The target was a transcriptional repressor of the BlaI/MecI family from Gammaproteobacteria, or possibly one domain of it: MNNLPKPTKTELAILNIMWMISPATVRQIHEEIIKNGKTSYTTTLKMLQVMHQKGLVTRNSENKAHIYDPTLTKKATQRQMLEDLKNRLFGGSISSLVLQALGTNKTTKQSELDEIKALLDKVEENN

The starting binder was a nanobody (VHH), numbered here sequentially along the chain: QVQLVESGGGLVQPGRSLRLSCAASGYDFGPYRKAWYRQAPGKQRELVASIGANDRLYYADSVKGRFTISRDNGKNTVYLQMNSLKPEDTAVYYCNVGHSEYWGQGTQVTVSS

Predicted structure:
């Protein structure tokens, strides 16, 4: 039950919209998608149908329309994708993943660094 | 073993209130969408209320202003407070947390004079 399939890049883009606006109809989600690109209504519908079959979204009827909700929180999805990346590319090493992320992020702000330091201090206290 | 157990149903007169509970065991339901559905005899199961995975609340038009969904993630429990009950609310009520593959026995709510 707790092991939902990992969303594809396109599915994640749809989920980001849904975390913002769901519960929503296909039309409402489609209108958000086309603000940043060209996609047919039929393509949006097919993507949501596939995502429903995979369990990434729930679908319910209301007022003669289907409404869609994401199954899982954004935070839980982030954790799932990070865990997968850690295991597949970094040999299960959280430190390797974090070092690579920090090493490639040239725009890391001091406020972000201070937040990271505070989190590390909190983790050390709990250990 | 994953389980969802609904309780709190009963027979009540119109205008009265009931509070339904749904306890989840075998997994942490915190990160999942939480919802109450109902099914009257001969009708399809319909969404009554939900707390989305984005924390947005939803209520069917037929229950707005009368029903309130809530949760206690620490107790792995979701609630439905049903006020001003009407005969039309008579149904078996089911909770759902996450993917909708599991539908237990539910809890019967009967509103009758």
């Amino acid at each position: 039950m707790n092991n939902l399939p990992k969303p594809t890049k396109t599915e994640l883009a749809i989920l980001n919209i849904m975390w913002m606006i769901s519960p929503a109809t296909v039309r409402q989600i489609h209108e958000e998608i086309i603000k940043n690109g060209k996609t047919s209504y039929t393509t949006t519908l097919k993507m949501l149908q596939v995502m429903h079959q995979k369990g990434l979204v729930t679908r319910n009827s209301e007022n003669k329309a289907h409404i869609y909700d994401p199954t899982l929180t954004k935070k839980a999805t982030q954790r799932q994708m990070l865990e997968d990346l850690k295991n597949r590319l970094f040999g299960g090493s959280i430190s390797s993943l974090v070092l690579q992320a920090l090493g490639t992020n040239k725009t890391t702000k001091q406020s972000e660094l201070d937040e990271i330091k505070a989190l590390l201090d909190k983790v050390e206290e709990n250990n | 073993q994953v389980q969802l157990v609904e309780s709190g149903g009963g027979l009540v007169q119109p205008g009265r209130s009931l509070r339904l509970s749904c306890a989840a065991s075998g997994y942490d339901f915190g990160p999942y969408r939480k919802a109450w559905y109902r099914q009257a005899p001969g009708k399809q199961r319909e969404l009554v209320a939900s707390i989305g995975a984005n924390d947005r609340l939803y209520y069917a038009d037929s229950v707005k202003g009368r029903f309130t969904i809530s949760r206690d993630n620490g107790k792995n429990t979701v609630y439905l407070q049903m006020n001003s009950l009407k005969p039309e609310d008579t149904a078996v009520y089911y909770c759902n947390v996450g993917h909708s593959e599991y539908w237990g026995q539910g809890t019967q709510v009967t509103v009758s004079s």

The site spanned the target's N-terminus, a helix and loop from Met18 to Pro23, strands bearing Thr58, Asn60, Glu62, Ile67 and Asp69, and the Thr71–Thr73 loop leading into another helix. The binder met it mainly through CDR1 and CDR2, with help from CDR3 and the framework.

All structures and outcomes here were computed, not measured in an assay. Each variant was built on the current lead, initially the starting binder, and its mutations were carried forward only if it did better.

## Variant 1: positions 54 and 56

By the model's reckoning, p.Asn54Phe + p.Arg56Lys gave a far weaker binder than the current lead. In CDR2, Asn54 had hydrogen-bonded to the target backbone at Met18, Trp19 and Ser22, and Arg56 at Ser22. The variant could not be placed reliably. Phenylalanine cannot form such bonds and lysine offers fewer donors, so either mutation could have been responsible.

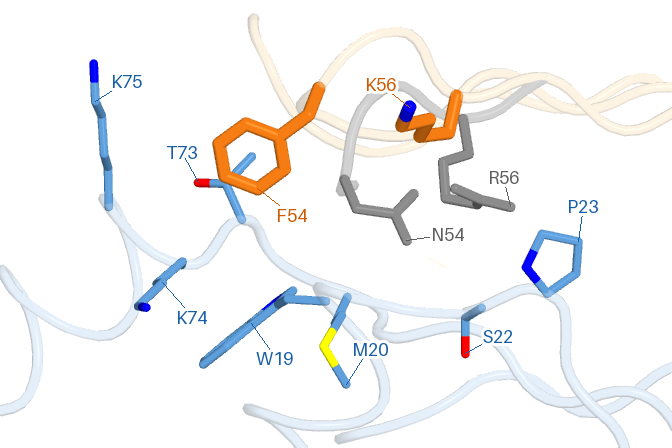
p.Asn54Phe + p.Arg56Lys overlaid on the earlier pose, with old side chains gray, new ones orange and target residues, including Trp19 and Ser22, blue. Here and below, any dashes link polar atoms that lie close in one sampled model; the text follows the consensus of the predictions, so the two can differ.

## Variant 2: position 98

Predicted affinity after p.Gly98Asn turned out much lower. Gly98, in CDR3, had only grazed target Thr58 and Thr71, yet no dependable complex emerged with asparagine. Such faint contacts did not explain the loss; perhaps there was little room for a side chain.

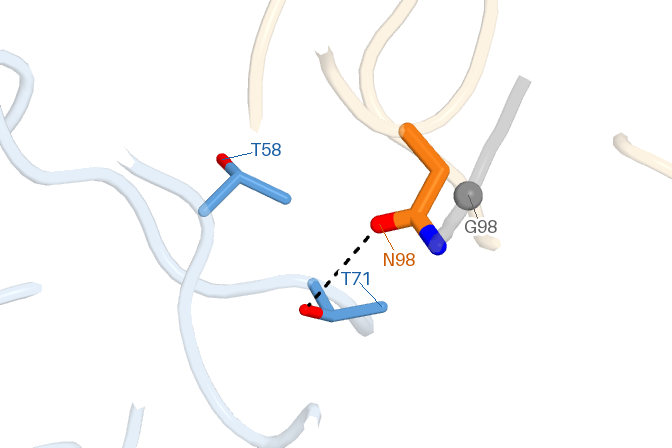
p.Gly98Asn beside target Thr58 and Thr71.

## Variant 3: position 32

The p.Tyr32Lys change badly hurt modelled binding. Tyr32, in CDR1, had rested against target Asn2, Thr71 and Leu72 and hydrogen-bonded to Asn2. With lysine the binding mode became uncertain, plausibly because a flexible, charged chain could not replace a broad ring bridging two target segments.

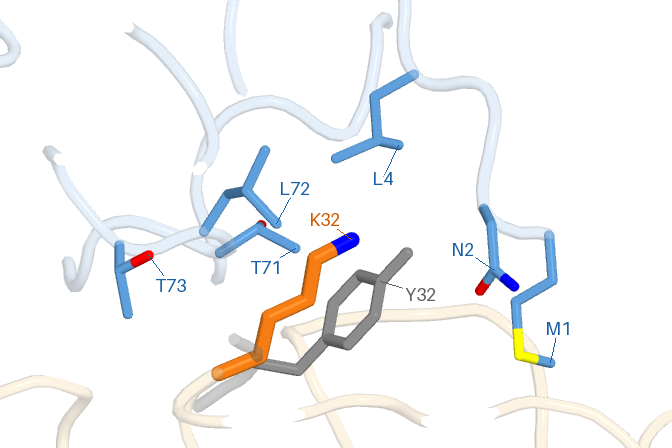
p.Tyr32Lys overlaid on the earlier pose, near target Asn2, Thr71 and Leu72.

## Variant 4: position 98

The model judged p.Gly98Pro a far weaker binder than the current lead. Glycine's light touch on target Thr58 and Thr71 gave way to an unresolved interface. Proline adds bulk and restricts the backbone, and either could have disturbed CDR3.

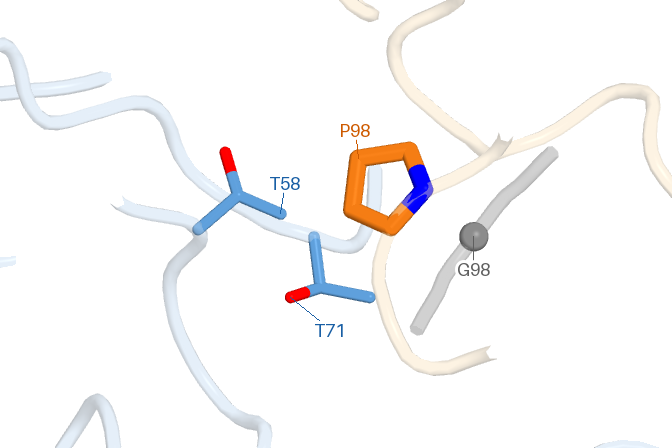
p.Gly98Pro with target Thr58 and Thr71.

## Variant 5: positions 56 and 58

Computed affinity following p.Arg56Lys + p.Tyr58Asn fell sharply, and no convincing arrangement was found. Besides Arg56's bond to the target backbone, the mutations put at stake CDR2 Tyr58, which had lain against target Pro23, Glu62 and Ile67 and hydrogen-bonded to Glu62. Asparagine would cover less of that surface, but the two effects could not be separated.

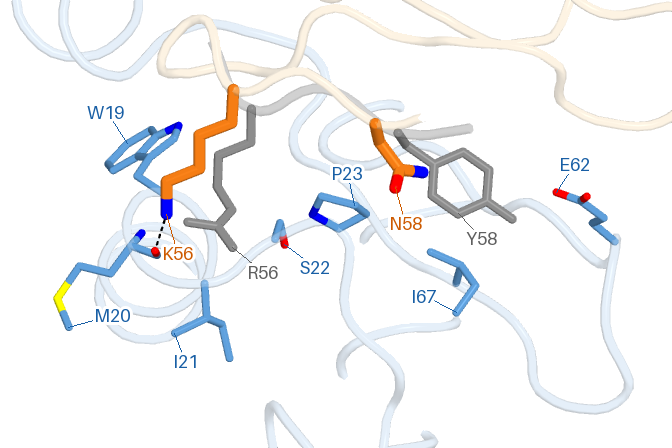
p.Arg56Lys + p.Tyr58Asn near target Ser22, Pro23, Glu62 and Ile67.

## Variant 6: position 98

The p.Gly98Ser change was predicted to hurt binding severely. Even this small side chain, opposite target Thr58 and Thr71, left the binder without a settled position. That suggested very tight space, or a backbone shape that only glycine adopts easily.

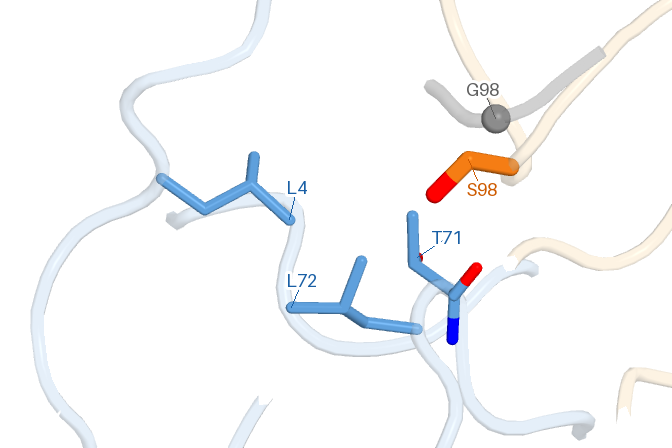
p.Gly98Ser overlaid on the earlier pose, near target Leu4, Thr71 and Leu72.

## Variant 7: positions 27 and 58

By the model's reckoning, p.Tyr27Phe + p.Tyr58Phe gave a stronger binder, which became the current lead. In CDR1, Phe27 touched target Met1 as tyrosine had. Phe58 stayed against target Pro23 and Glu62 but lost the Glu62 hydrogen bond and the Ile67 contact. Both rings thus managed without hydroxyls, although the contacts explained neither the gain nor which mutation supplied it.

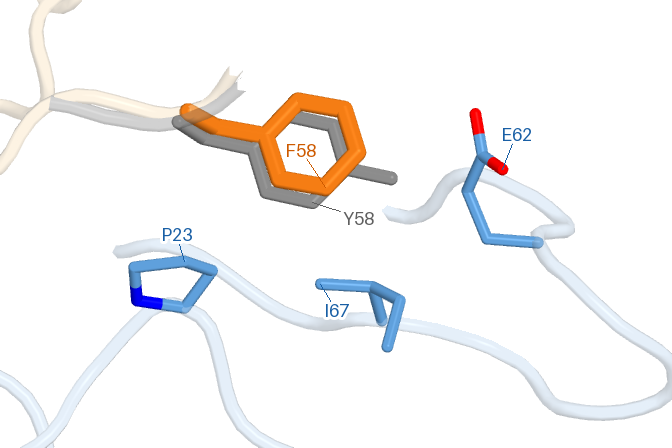
p.Tyr58Phe beside target Pro23, Glu62 and Ile67.

## Variant 8: positions 33 and 98

Expected affinity after p.Arg33Gln + p.Gly98Ser was much lower, with no trustworthy complex. Arg33, in CDR1, had formed a salt bridge with target Asp69 and a hydrogen bond with Thr58. Neutral glutamine could not keep the bridge, but Ser98 alone had already been highly damaging, so glutamine's own effect remained unknown.

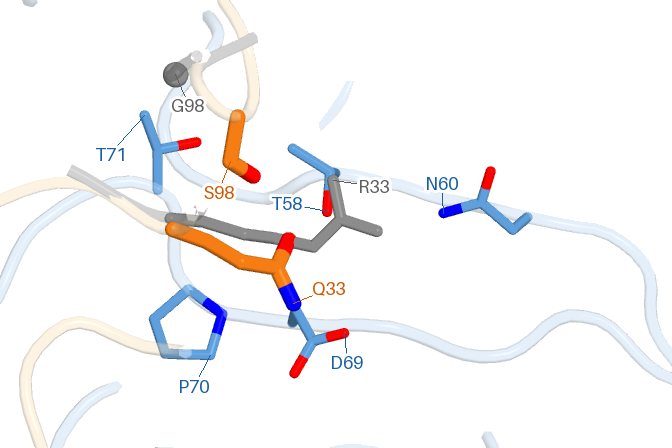
p.Arg33Gln + p.Gly98Ser overlaid on the earlier pose, near target Thr58, Asp69 and Thr71.

## Variant 9: position 56

The p.Arg56Ser change greatly hurt computed binding. In the current lead, Arg56 hydrogen-bonded to the backbone of target Met20; with serine, the binder's placement was doubtful. Serine was probably too short to reach this helix end, where exposed carbonyls suit a positively charged donor.

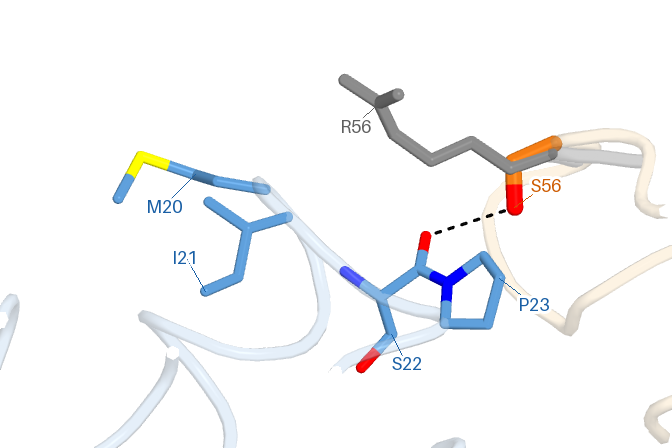
p.Arg56Ser near target Met20, Ile21 and Ser22.

## Variant 10: position 33

The model rated p.Arg33Tyr a stronger binder, and it became the current lead. Tyrosine gave up the salt bridge to target Asp69 and the hydrogen bond to Thr58, but still lay against both and kept the backbone bond to Thr71. It added packing on Thr71 and a hydrogen bond to target Asn60, while binder Phe58 regained target Ile67. Broader coverage of the strands apparently outweighed the charge pair.

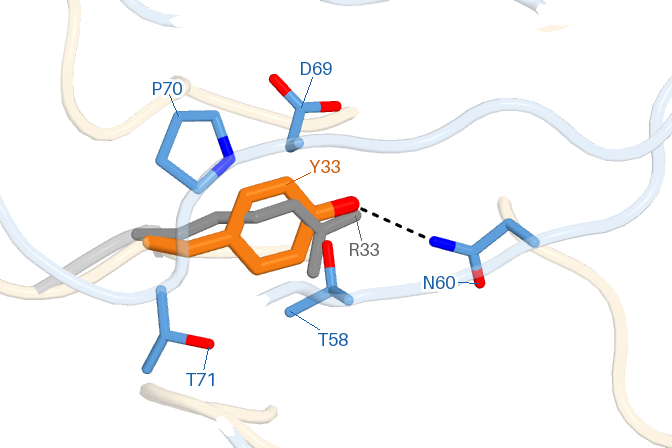
p.Arg33Tyr among target Thr58, Asn60, Asp69 and Thr71.

## Variant 11: positions 32 and 102

Predicted affinity following p.Tyr32Gln + p.Tyr102Met dropped steeply, leaving the interface undefined. Tyr32 had contacted target Met1, Thr71 and Leu72 and bonded to the Met1 backbone, while CDR3 Tyr102 also leaned on Met1. Losing both rings probably deprived the target's N-terminus of support, though neither mutation was tested alone.

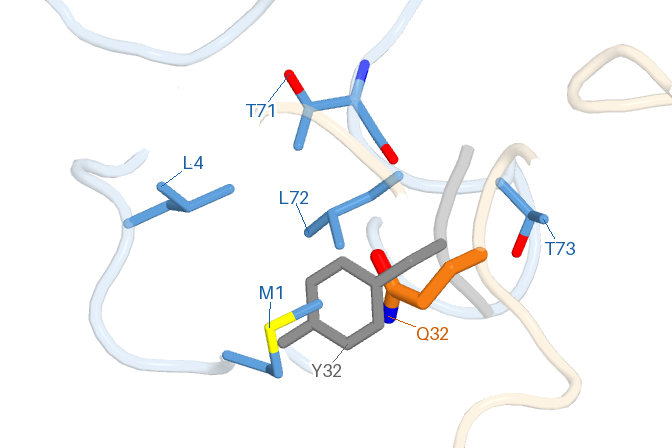
p.Tyr32Gln near target Met1, Thr71 and Leu72.

## Variant 12: positions 53 and 102

The p.Ala53Phe + p.Tyr102Ile change hurt modelled binding heavily, and no credible pose remained. Ala53, in CDR2, had nestled against target Pro70, Leu72 and Thr73, where a phenyl ring may not have fitted. The simultaneous loss of Tyr102's ring from target Met1 left the cause open.

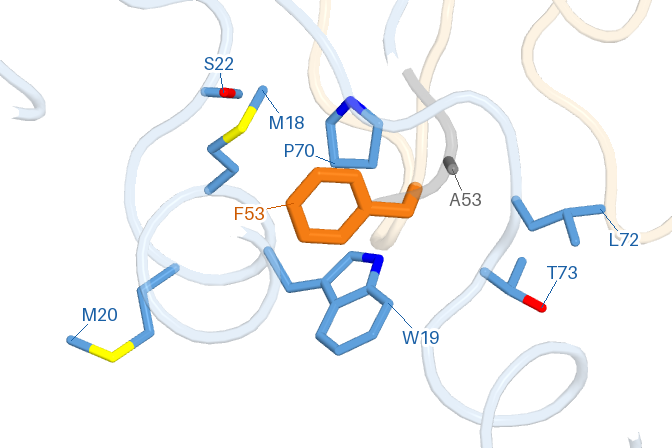
p.Ala53Phe overlaid on the earlier pose, near target Pro70, Leu72 and Thr73.

## Variant 13: position 58

By the model's reckoning, p.Phe58Tyr bound about as well as the current lead, which was retained. Phenylalanine had touched target Pro23, Glu62 and Ile67; the restored tyrosine touched only Pro23 and did not recover its hydrogen bond. A ring against Pro23 therefore seemed to matter more than the hydroxyl.

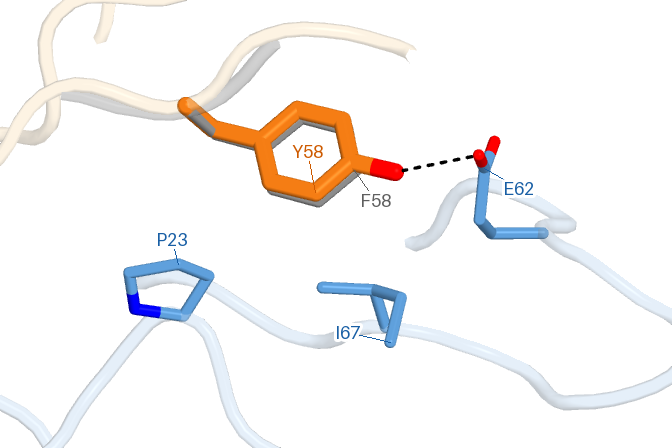
p.Phe58Tyr with target Pro23, Glu62 and Ile67.

## Variant 14: position 98

Computed affinity after p.Gly98Pro, this time in the current lead, was again far lower. Glycine still just brushed target Thr58 and Thr71, and proline again prevented a reliable placement. The mutations gained elsewhere had evidently not relaxed this position.

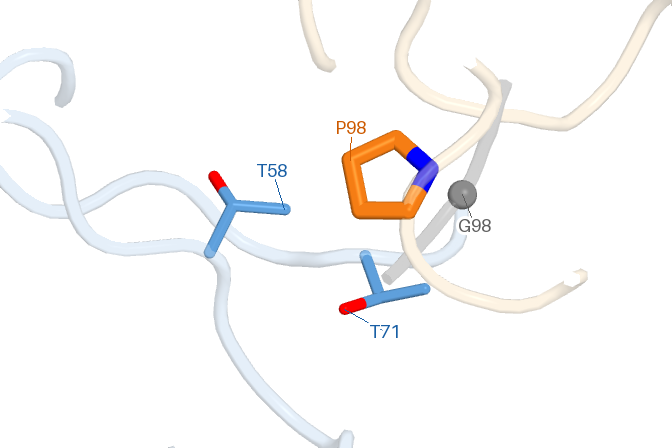
p.Gly98Pro overlaid on the earlier pose, beside target Thr58 and Thr71.

## Variant 15: position 31

The p.Pro31Asp change helped predicted binding and was carried forward. This CDR1 position kept its backbone hydrogen bond to target Thr73 and its contact with Ala76, lost Leu72, and gained a salt bridge to Arg79. Pairing with that helix's positive charge probably drove the gain, even though binder His99 lost its contacts with target His52 and Gly55.

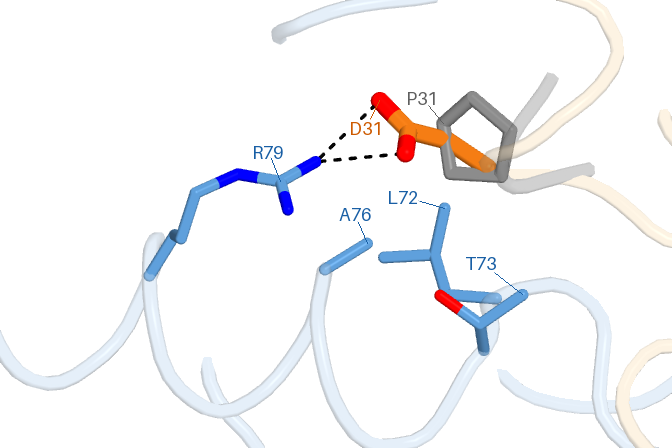
p.Pro31Asp near target Thr73, Ala76 and Arg79.

## Variant 16: positions 31 and 56

The model found p.Asp31Tyr + p.Arg56Ser a far weaker binder than the current lead and could not position it securely. The pair removed the charge facing target Arg79 and the arginine bonded to target Met20's backbone. Since Ser56 alone had caused a similar collapse, little could be inferred about Tyr31.

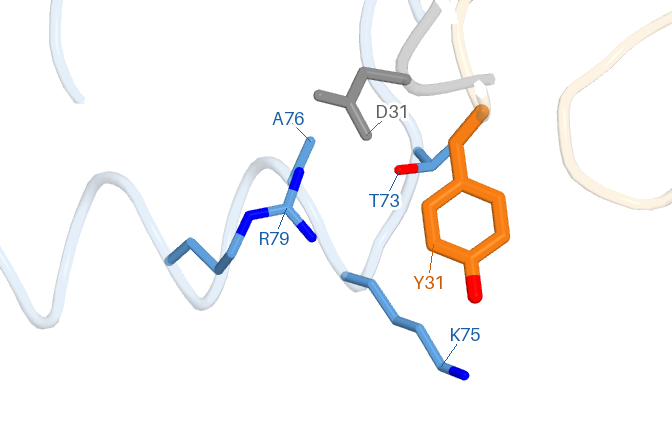
p.Asp31Tyr overlaid on the earlier pose, near target Thr73, Ala76 and Arg79.

## Variant 17: position 33

Expected affinity following p.Tyr33Arg turned out lower. Arginine recovered the salt bridge to target Asp69 and the hydrogen bond to Thr58, but surrendered the Asn60 bond and the packing on Thr71. The reversal supported the earlier inference that a ring suited this surface better than a complementary charge.

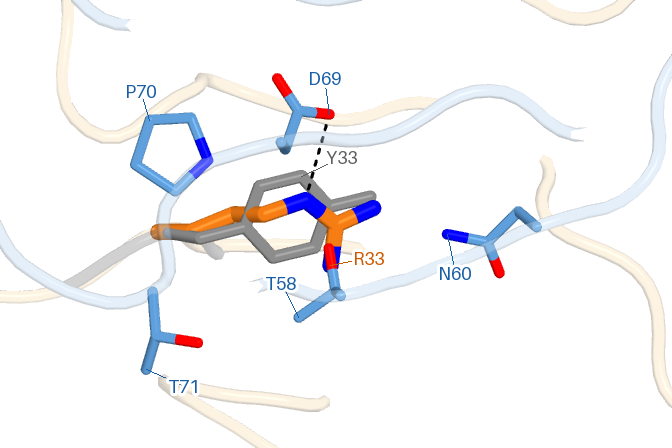
p.Tyr33Arg among target Thr58, Asn60, Asp69 and Thr71.

## Variant 18: position 98

The p.Gly98Gln change markedly hurt computed binding. Glutamine only skimmed target Thr71 and no longer touched Thr58, while binder Arg56 gained packing on target Ile21 and a bond to its backbone. These contacts did not account for the loss, which again hinted at a need for glycine's size or flexibility.

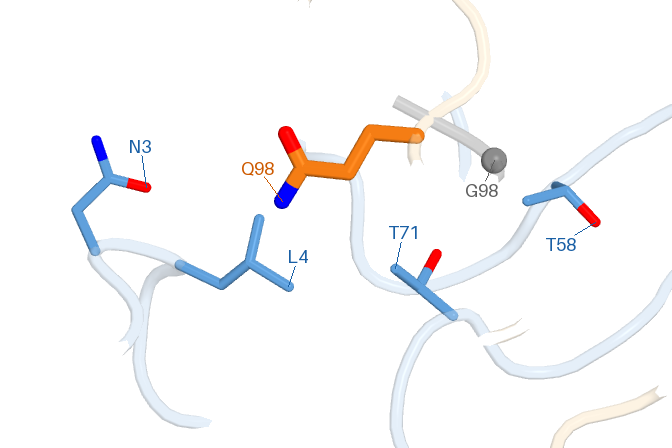
p.Gly98Gln near target Leu4, Thr58 and Thr71.

## Variant 19: position 54

By the model's reckoning, p.Asn54Leu was a far weaker binder than the current lead, with no well-defined complex. Asn54 had packed against target Trp19 and bonded to the backbone of Met18, Trp19 and Ser22. Leucine is similar in size but has no polar side-chain atoms, so those hydrogen bonds were the likely requirement.

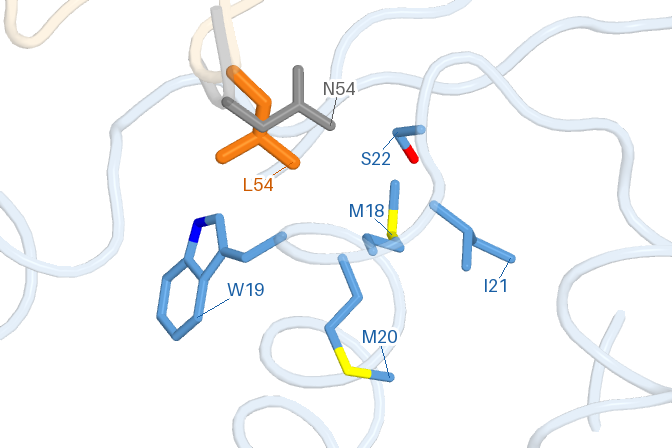
p.Asn54Leu beside target Met18, Trp19 and Ser22.

## The final design and the target's preferences

The best design was variant 15, carrying p.Tyr27Phe + p.Pro31Asp + p.Arg33Tyr + p.Tyr58Phe. It had a confidently modelled interface and was predicted to bind far better than the starting nanobody.

Its sequence was: QVQLVESGGGLVQPGRSLRLSCAASGFDFGDYYKAWYRQAPGKQRELVASIGANDRLFYADSVKGRFTISRDNGKNTVYLQMNSLKPEDTAVYYCNVGHSEYWGQGTQVTVSS

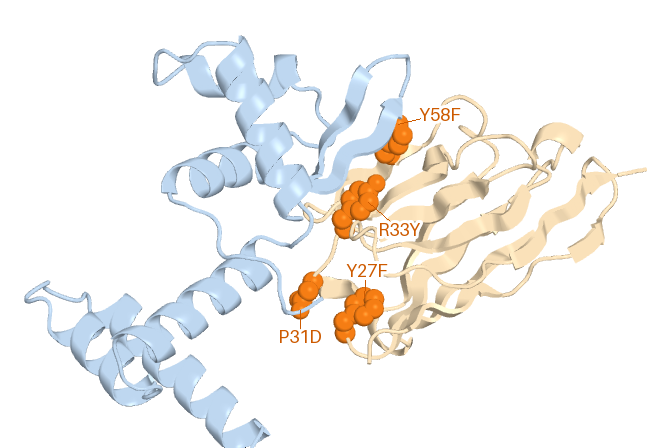
The final complex, with the target pale blue, the binder pale orange and side chains that differ from the start as orange spheres.

The predictions favored a binder that combined precise polar contacts with aromatic cover. In CDR2, they favored Asn54 and Arg56 as donors to the target backbone between Met18 and Ser22, and either phenylalanine or tyrosine at 58 against target Pro23. In CDR1, they favored an acidic residue at 31 facing target Arg79, Tyr32 linking the target's N-terminus to Thr71 and Leu72, and Tyr33 lying across the strands and reaching target Asn60. The case for binder Phe27, Ala53 and Tyr102 was less certain, because those positions changed only alongside others.

The predictions argued against a nonpolar side chain at 54, a short one at 56, lysine at 32, and trading Tyr33's ring for a salt bridge. Most consistently, they favored leaving binder Gly98 alone: it made almost no contact, yet every replacement tried was heavily penalized.